Target, a pre-tape measure chaperone protein from unclassified Dolichocephalovirinae (possibly one domain of it): MSDALNLFDIFASNKESEEHGRWVELGSGTAFKIRAFGAKVVSDLRDDLMKPYAQLVRVGSKIPEDKNEEIGLRVLAGAVIADWKNVKNAAGDIVPYTADEAYAILKALPKMANFVIQFSLEAQNFKDEAREGGVGNS

Starting design, an 89-residue minibinder: MEELLRRLREVSERELREALKDDPELLEELLEFVREMIRKFRGFIAFLPKREKKEAFRILVRVLRERLAKFGANSGEGYERLVEEVSRQ

A model of the two together, with the target as the first chain:
């Protein structure tokens, strides 16, 4: 076996980084820890949030559009975002990360929701070279 | 969106088979990677609003194209058509 493993190491994303998330700095000490879109915790939360709608889906009915959008934001807030630092709520208070606080922020700030989606899809963000230092583990 | 994801898989697999005809073990690994990534993506976008689904699809195309280009699977033509089509929807 030659150096074929080098290609797999370079190509394959770091599963630990994808599942735990990577820190991204937004300035002024504000940071978000974001998981990859394919992380197991992301799919698990989506499945949990879908349970109340299982009967509608089985009979081929559509989920109301406002509930569908809420599920999407809840998945982003509670699973794609894993943590944050120095985030203020709408009243200007620094608040610790919770899924509910993140949902409120993403609902109020659609461009922030888009950024979270975009970051979670870009495999480069979860490679070993993007994981530098220990910040990504907190 | 299902049709676009099917076409993305087909474009990616065609490029990989052509580029890696001499390396069947690596080919199989990359085919599985493409299939798994699309499967996970489908679940992820199911509940996103339509505009965000379109943006996410464009990103997925870019990510797959960039990732697979490292193995010579990068014609660009099939991927460009997919990006143009999602923009028209």

The site was mostly helical. Binder helix 2 lay against target F11, F37 and a hydrophobic patch formed by V42, L76, I117 and L121. The following loop reached target R46, M50, N68 and I71, and helix 3 ran past target N114, Q118 and E122 toward L7 and F11. All structures and binding outcomes here were computed, not measured. Each step was made on the baseline, meaning the best design up to that point, and compared with it.

## Step 1: R62V

Binder R62, in helix 3, formed a salt bridge with target E122. Predicted binding with R62V held, and the baseline stayed as it was. Valine found no lasting contact, which suggests that the salt bridge contributed little overall.

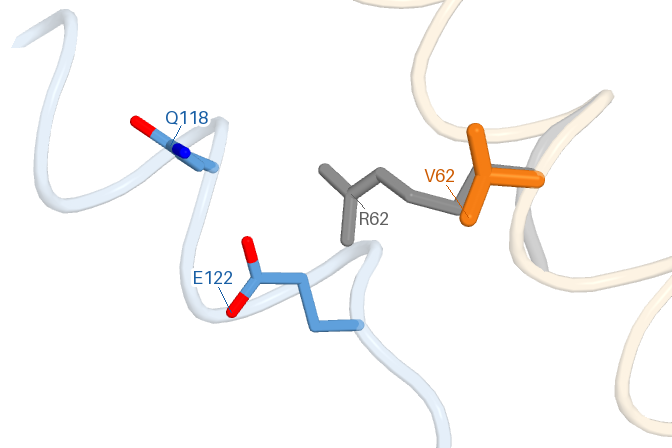
R62V beside target Q118 and E122, with the old side chain in gray, the new one in orange and target residues in blue. The close-ups each come from a single predicted structure, whose polar contacts are dashed; a bond that most other predictions lack is treated as absent in the text.

## Step 2: R67K

Binder R67, also in helix 3, only grazed target A123. When R67K was introduced, modelled binding was steady, and the substitution was not kept. Lysine brushed target F11, while binder F71 lost its contact with target L7. Either positive side chain appeared to be peripheral here.

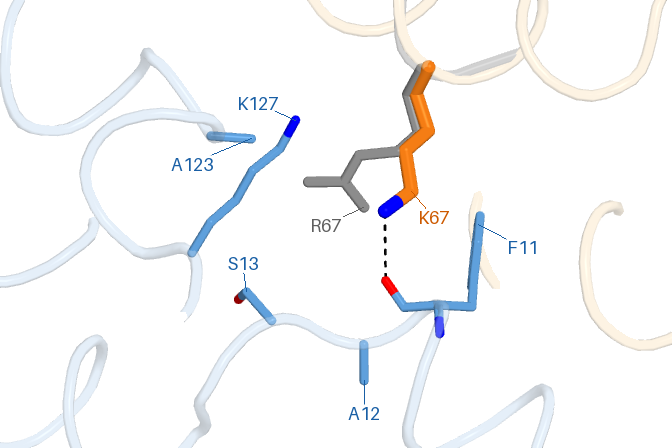
R67K with target F11, A123 and K127.

## Step 3: D22E/M37E/K40I/R67E

In binder helix 2, M37 rested against target F37, and K40 against target G38. Binder R67 skimmed target A123, and the loop residue D22 had no consistent partner. With these substitutions, the binder was predicted to grip the target worse, so they were dropped.

The variant could not be placed reliably, leaving no contacts to explain the loss. Its strong shift toward negative charge may have been unfavorable near the target's acidic residues, but no one substitution could be blamed.

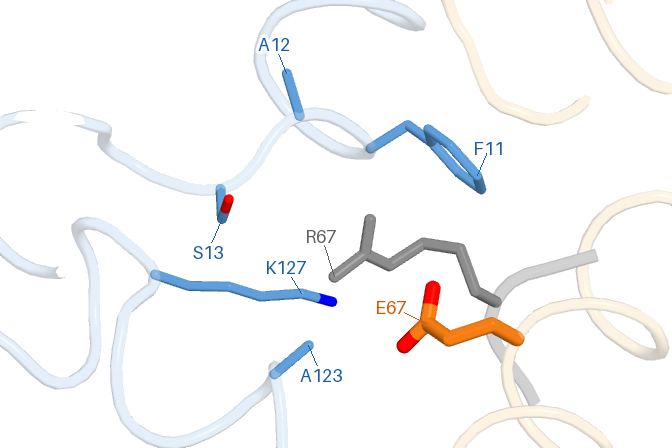
R67E laid onto the earlier design's pose, with target F11, A123 and K127.

## Step 4: L48F

Binder L48 sat in the loop between helices 2 and 3, touching target I117. The L48F change seemed to help predicted binding greatly, and it entered the baseline. Phenylalanine kept the I117 contact and also reached target L76. The larger, flat side chain probably filled hydrophobic space that leucine had left open.

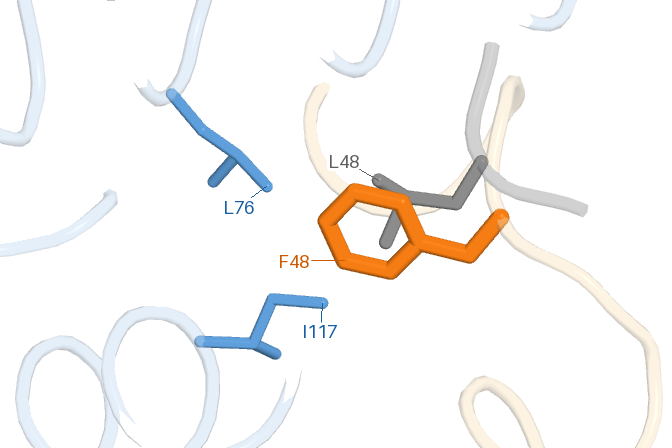
L48F with target L76 and I117.

## Step 5: F44Y/F48S/E52D/R67E

Binder F44 nestled among target F37, V42, L76, I117 and L121, with binder F48 sharing L76 and I117. Binder E52 lightly touched target N114 and I117, as R67 did target I10, F11 and N14. Computed binding with this set worsened sharply, and the baseline stood.

No trustworthy bound arrangement emerged. Serine removed the ring that had just helped, and tyrosine may have pushed a hydroxyl into a nonpolar patch, although this step could not separate those effects.

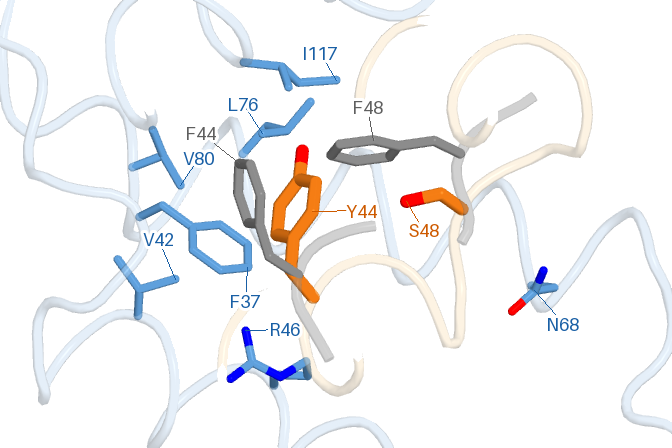
F44Y/F48S with target F37, V42, L76, V80 and I117.

## Step 6: F71R

Binder F71, in helix 3, lay against target L5, L7, I10 and F11. Introducing F71R gave much looser predicted binding, so phenylalanine stayed. Arginine made no stable contact, and new packing elsewhere (binder K40 on target F37, binder F48 on target G72) did not compensate. The target's greasy N-terminal patch likely needed a nonpolar cover, which a charged group supplies poorly.

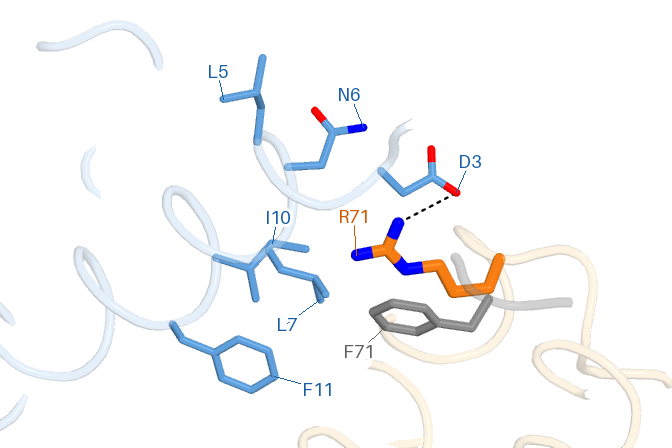
F71R with target L5, L7, I10 and F11.

## Step 7: F48M

Binder F48 bridged target L76 and I117. With F48M, the modelled grip was far worse, and the variant was discarded. Methionine touched only I117, as leucine had. Binder M37 also came off target F37, though binder L30 and F33 picked up target I10. Hydrophobicity alone seemed insufficient at position 48, since neither aliphatic side chain reached L76 as the ring did.

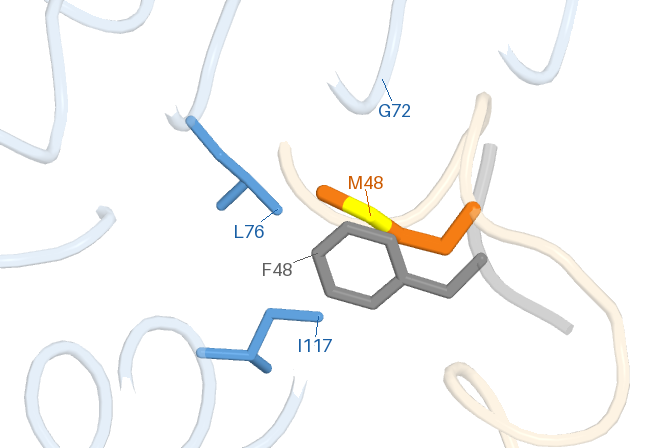
F48M with target G72, L76 and I117.

## Step 8: F33A/F47Y/F48R/F71I

Binder F33 contacted target F11, and F71 covered the wider N-terminal patch. In the binder's loop, F47 met target R46, M50, N68 and I71, while F48 met target L76 and I117. The combined change seemed to hurt badly in the prediction and was not kept.

Binder Y47 retained its predecessor's partners, but A33 lost touch, R48 held only target I117, and I71 merely brushed target I10. Binder M37 left target F37, while binder R67 and L68 gained target I10 and F11, respectively. Lost aromatic packing was the likely cause, though the share of each substitution was unknown.

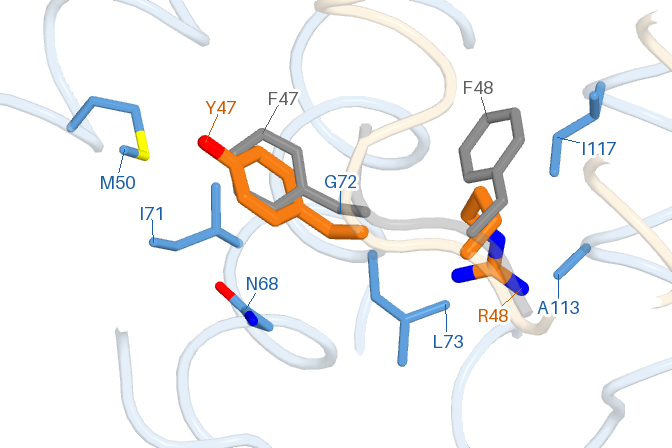
F47Y/F48R with target M50, N68, I71 and I117.

## Step 9: L30M/M37G/F41Q/R67V

Along binder helix 2, L30 touched target F11, M37 touched target F37, and F41 lay on target F37 and L121. Binder R67 made only glancing contacts. Predicted binding with these substitutions worsened greatly, and the baseline was unchanged.

The pose was too uncertain to read contacts from. Plausibly, glycine and glutamine stripped the hydrophobic cover from target F37, and glycine may also have destabilized the helix.

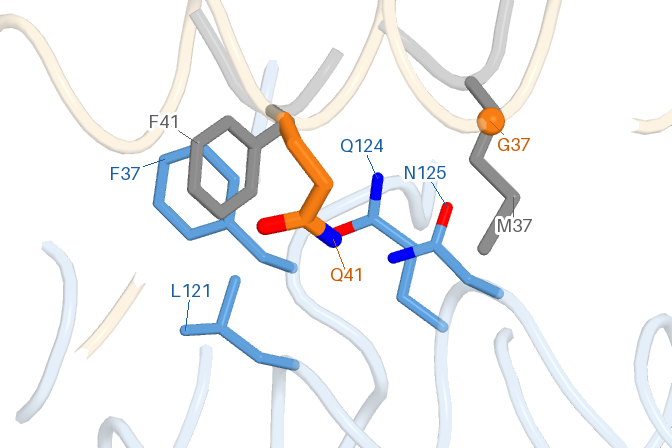
M37G/F41Q with target F37, L121, Q124 and N125.

## Step 10: F47H

Binder F47 sat on a mixed surface, with polar target R46 and N68 beside nonpolar M50 and I71. When F47H went in, the model gave tighter binding, and this became the baseline, with L48F retained.

Histidine preserved that packing, added target G72, and hydrogen bonded to R46 and N68. Binder I59 also gained contact with target E122. A compact ring with polar nitrogens probably suited this partly polar site better than a plain hydrocarbon ring.

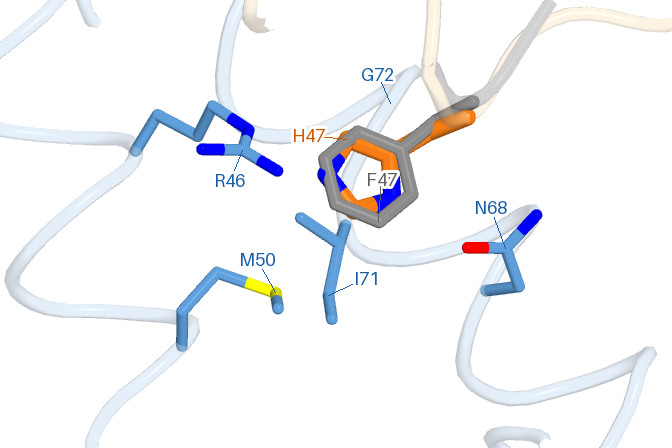
F47H with target R46, M50, N68, I71 and G72.

## Step 11: H47W

Binder H47 hydrogen bonded to target R46 and N68 while fitting against M50, I71 and G72. With H47W, the binder was expected to grip far worse, so histidine remained.

Tryptophan kept only packing against N68. Binder E55 lost a hydrogen bond to target Q118 and binder I59 left target E122, although binder R67 gained a hydrogen bond to the backbone of target Q124. The double ring was probably too bulky for a site that accommodated histidine and phenylalanine.

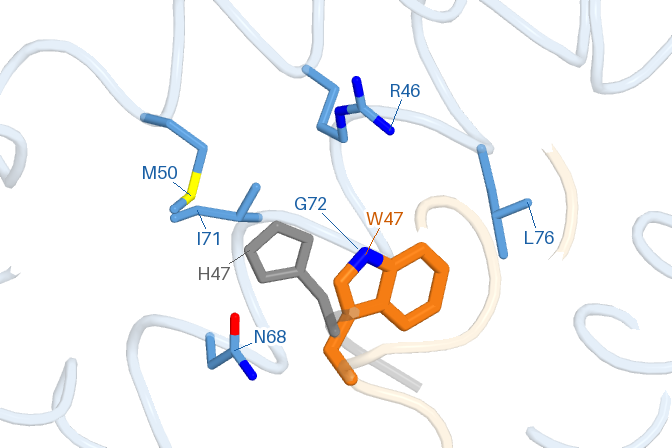
H47W with target R46, M50, N68, I71 and G72.

## Step 12: E52L

Binder E52, early in helix 3, leaned on target I117. The E52L change seemed to do essentially nothing to predicted binding and was not adopted.

Leucine touched target A113 and I117, and binder K40 and P49 gained target F37 and E69, respectively. Meanwhile, binder H47 lost its hydrogen bond to target R46 and its contact with G72, and binder E55 lost its bond to target Q118. The gains and losses may have cancelled.

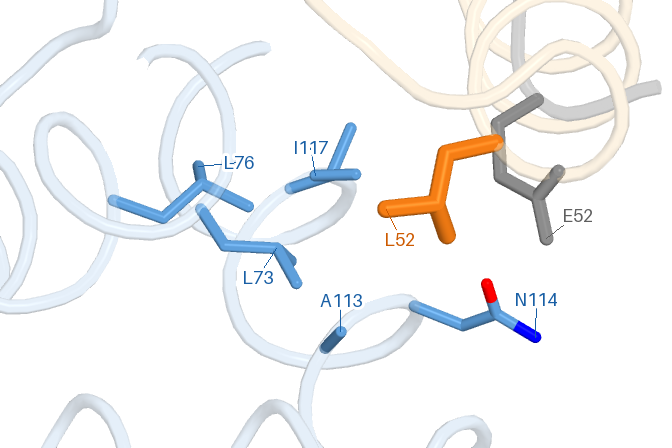
E52L with target A113, N114 and I117.

## Step 13: L26N/F44I/H47Y/E55Q

Binder F44 filled the central hydrophobic patch, now including target V80, and binder H47 bonded to target R46 and N68. Binder E55 hydrogen bonded to target N114 and Q118, while L26 just reached target L7. Modelled binding with this set worsened steeply, and it was rejected.

There was no dependable pose to inspect. Isoleucine may have underfilled the patch, and tyrosine may have missed histidine's hydrogen bonds, but neither substitution was tested alone.

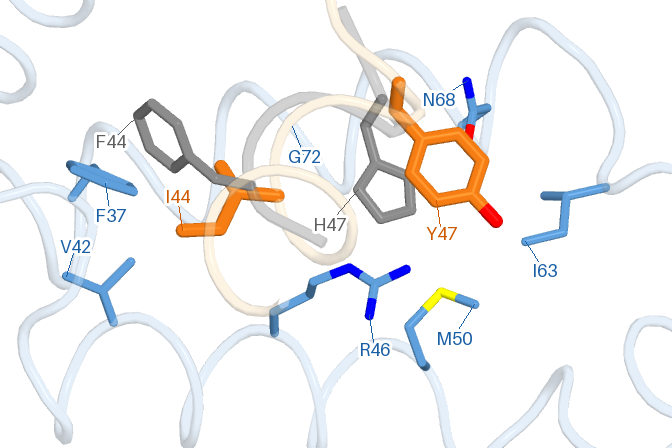
F44I/H47Y laid onto the earlier design's pose, with target F37, V42, R46, M50 and N68.

## Step 14: E55N

Binder E55, in helix 3, made hydrogen bonds to target N114 and Q118. Introducing E55N left computed binding steady, and the baseline kept glutamate.

The shorter asparagine had no persistent partner. Binder F44 and I59 also lost target V80 and E122, respectively, and binder H47 lost its hydrogen bond to target R46. These interactions appeared dispensable, so the R46 bond alone was unlikely to explain histidine's advantage.

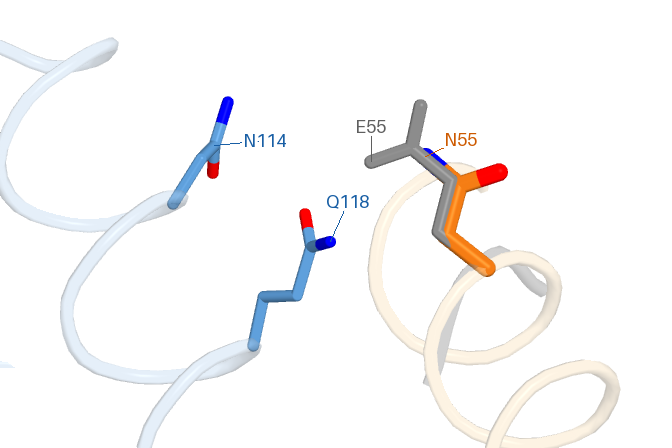
E55N with target N114 and Q118.

## Step 15: M37R/K50P/R67F/K70R

Binder M37 lay against target F37, and K50, at the start of helix 3, made no regular contact. Binder R67 grazed target I10, N14 and A123, while binder K70 sat near the like-charged target K127. With these substitutions, the binder was predicted to grip better, and all were carried into the baseline.

Binder R37 still packed against target F37 and added a salt bridge to target E18, and binder F67 settled on target I10. Binder P50 stayed clear of the target, and R70 remained near target K127. Binder H47 gained a hydrogen bond to the backbone of target N68 but lost target M50, and binder I59 lost target E122.

The salt bridge and extra nonpolar cover were plausible contributors, and proline is often comfortable at the start of a helix. Because the substitutions arrived together, none could be credited individually.

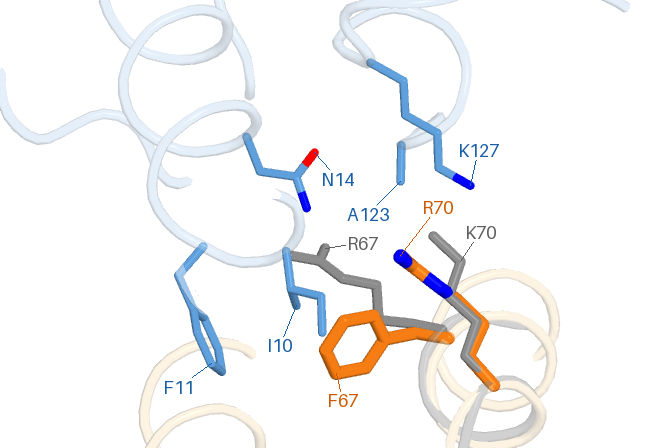
R67F/K70R with target I10, F11, N14, A123 and K127.

## Step 16: L30I

Binder L30, in helix 2, rested on target F11. The L30I change seemed to make no real difference to predicted binding, so leucine was retained. Isoleucine only skimmed F11, and binder V63 lost contact with target A123. This part of the interface apparently tolerated a small change in hydrophobic shape.

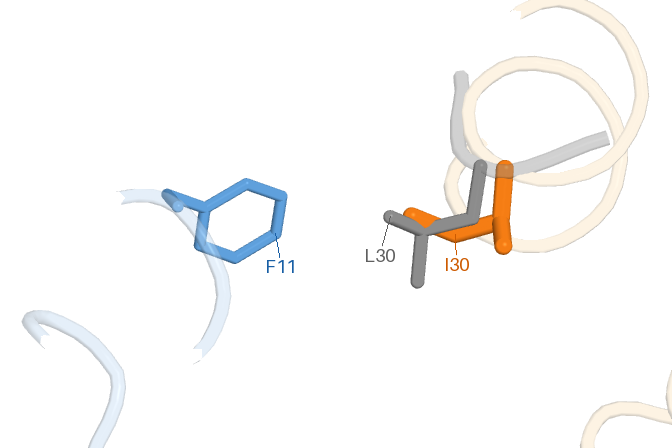
L30I with target F11.

## The resulting design

The best design overall came from step 15 and carried M37R/F47H/L48F/K50P/R67F/K70R. It was predicted to bind far better than the start, with a confidently modelled interface.

Final sequence: MEELLRRLREVSERELREALKDDPELLEELLEFVRERIRKFRGFIAHFPPREKKEAFRILVRVLREFLARFGANSGEGYERLVEEVSRQ

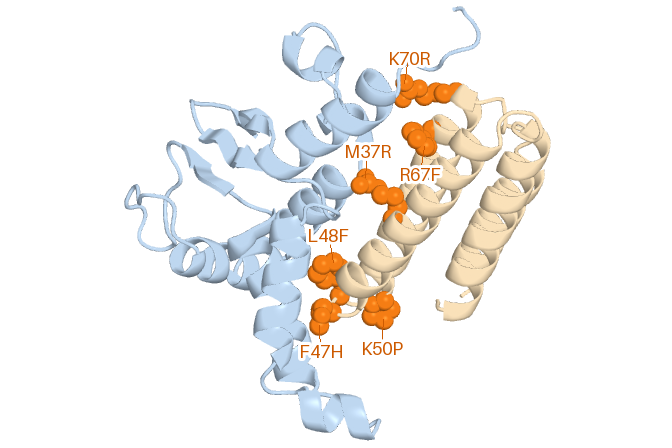
The whole final complex, with the target in pale blue, the binder in pale orange and side chains that differ from the start as orange spheres.

The predictions favored an aromatic core with a small polar ring beside it. The clearest evidence came from single substitutions in the binder. Position 48 did best as phenylalanine spanning target L76 and I117, position 47 as histidine against target R46 and N68, and position 71 as phenylalanine on the target's N-terminal hydrophobic patch.

Binder F33, F41 and F44 also appeared to carry the interface, covering target F11, F37 and the surface around L121, though they were only changed in combinations. The same caution applied to arginine at binder position 37, reaching target E18, and phenylalanine at 67, covering target I10. The polar contacts of binder E55 and R62 were individually expendable, and positions 30 and 52 tolerated the substitutions tried alone there.

The predictions argued against aliphatic side chains at binder position 48, an oversized ring at 47, a charged residue such as arginine at 71, and combinations that stripped aromatic rings from the binding face or made it much more negative.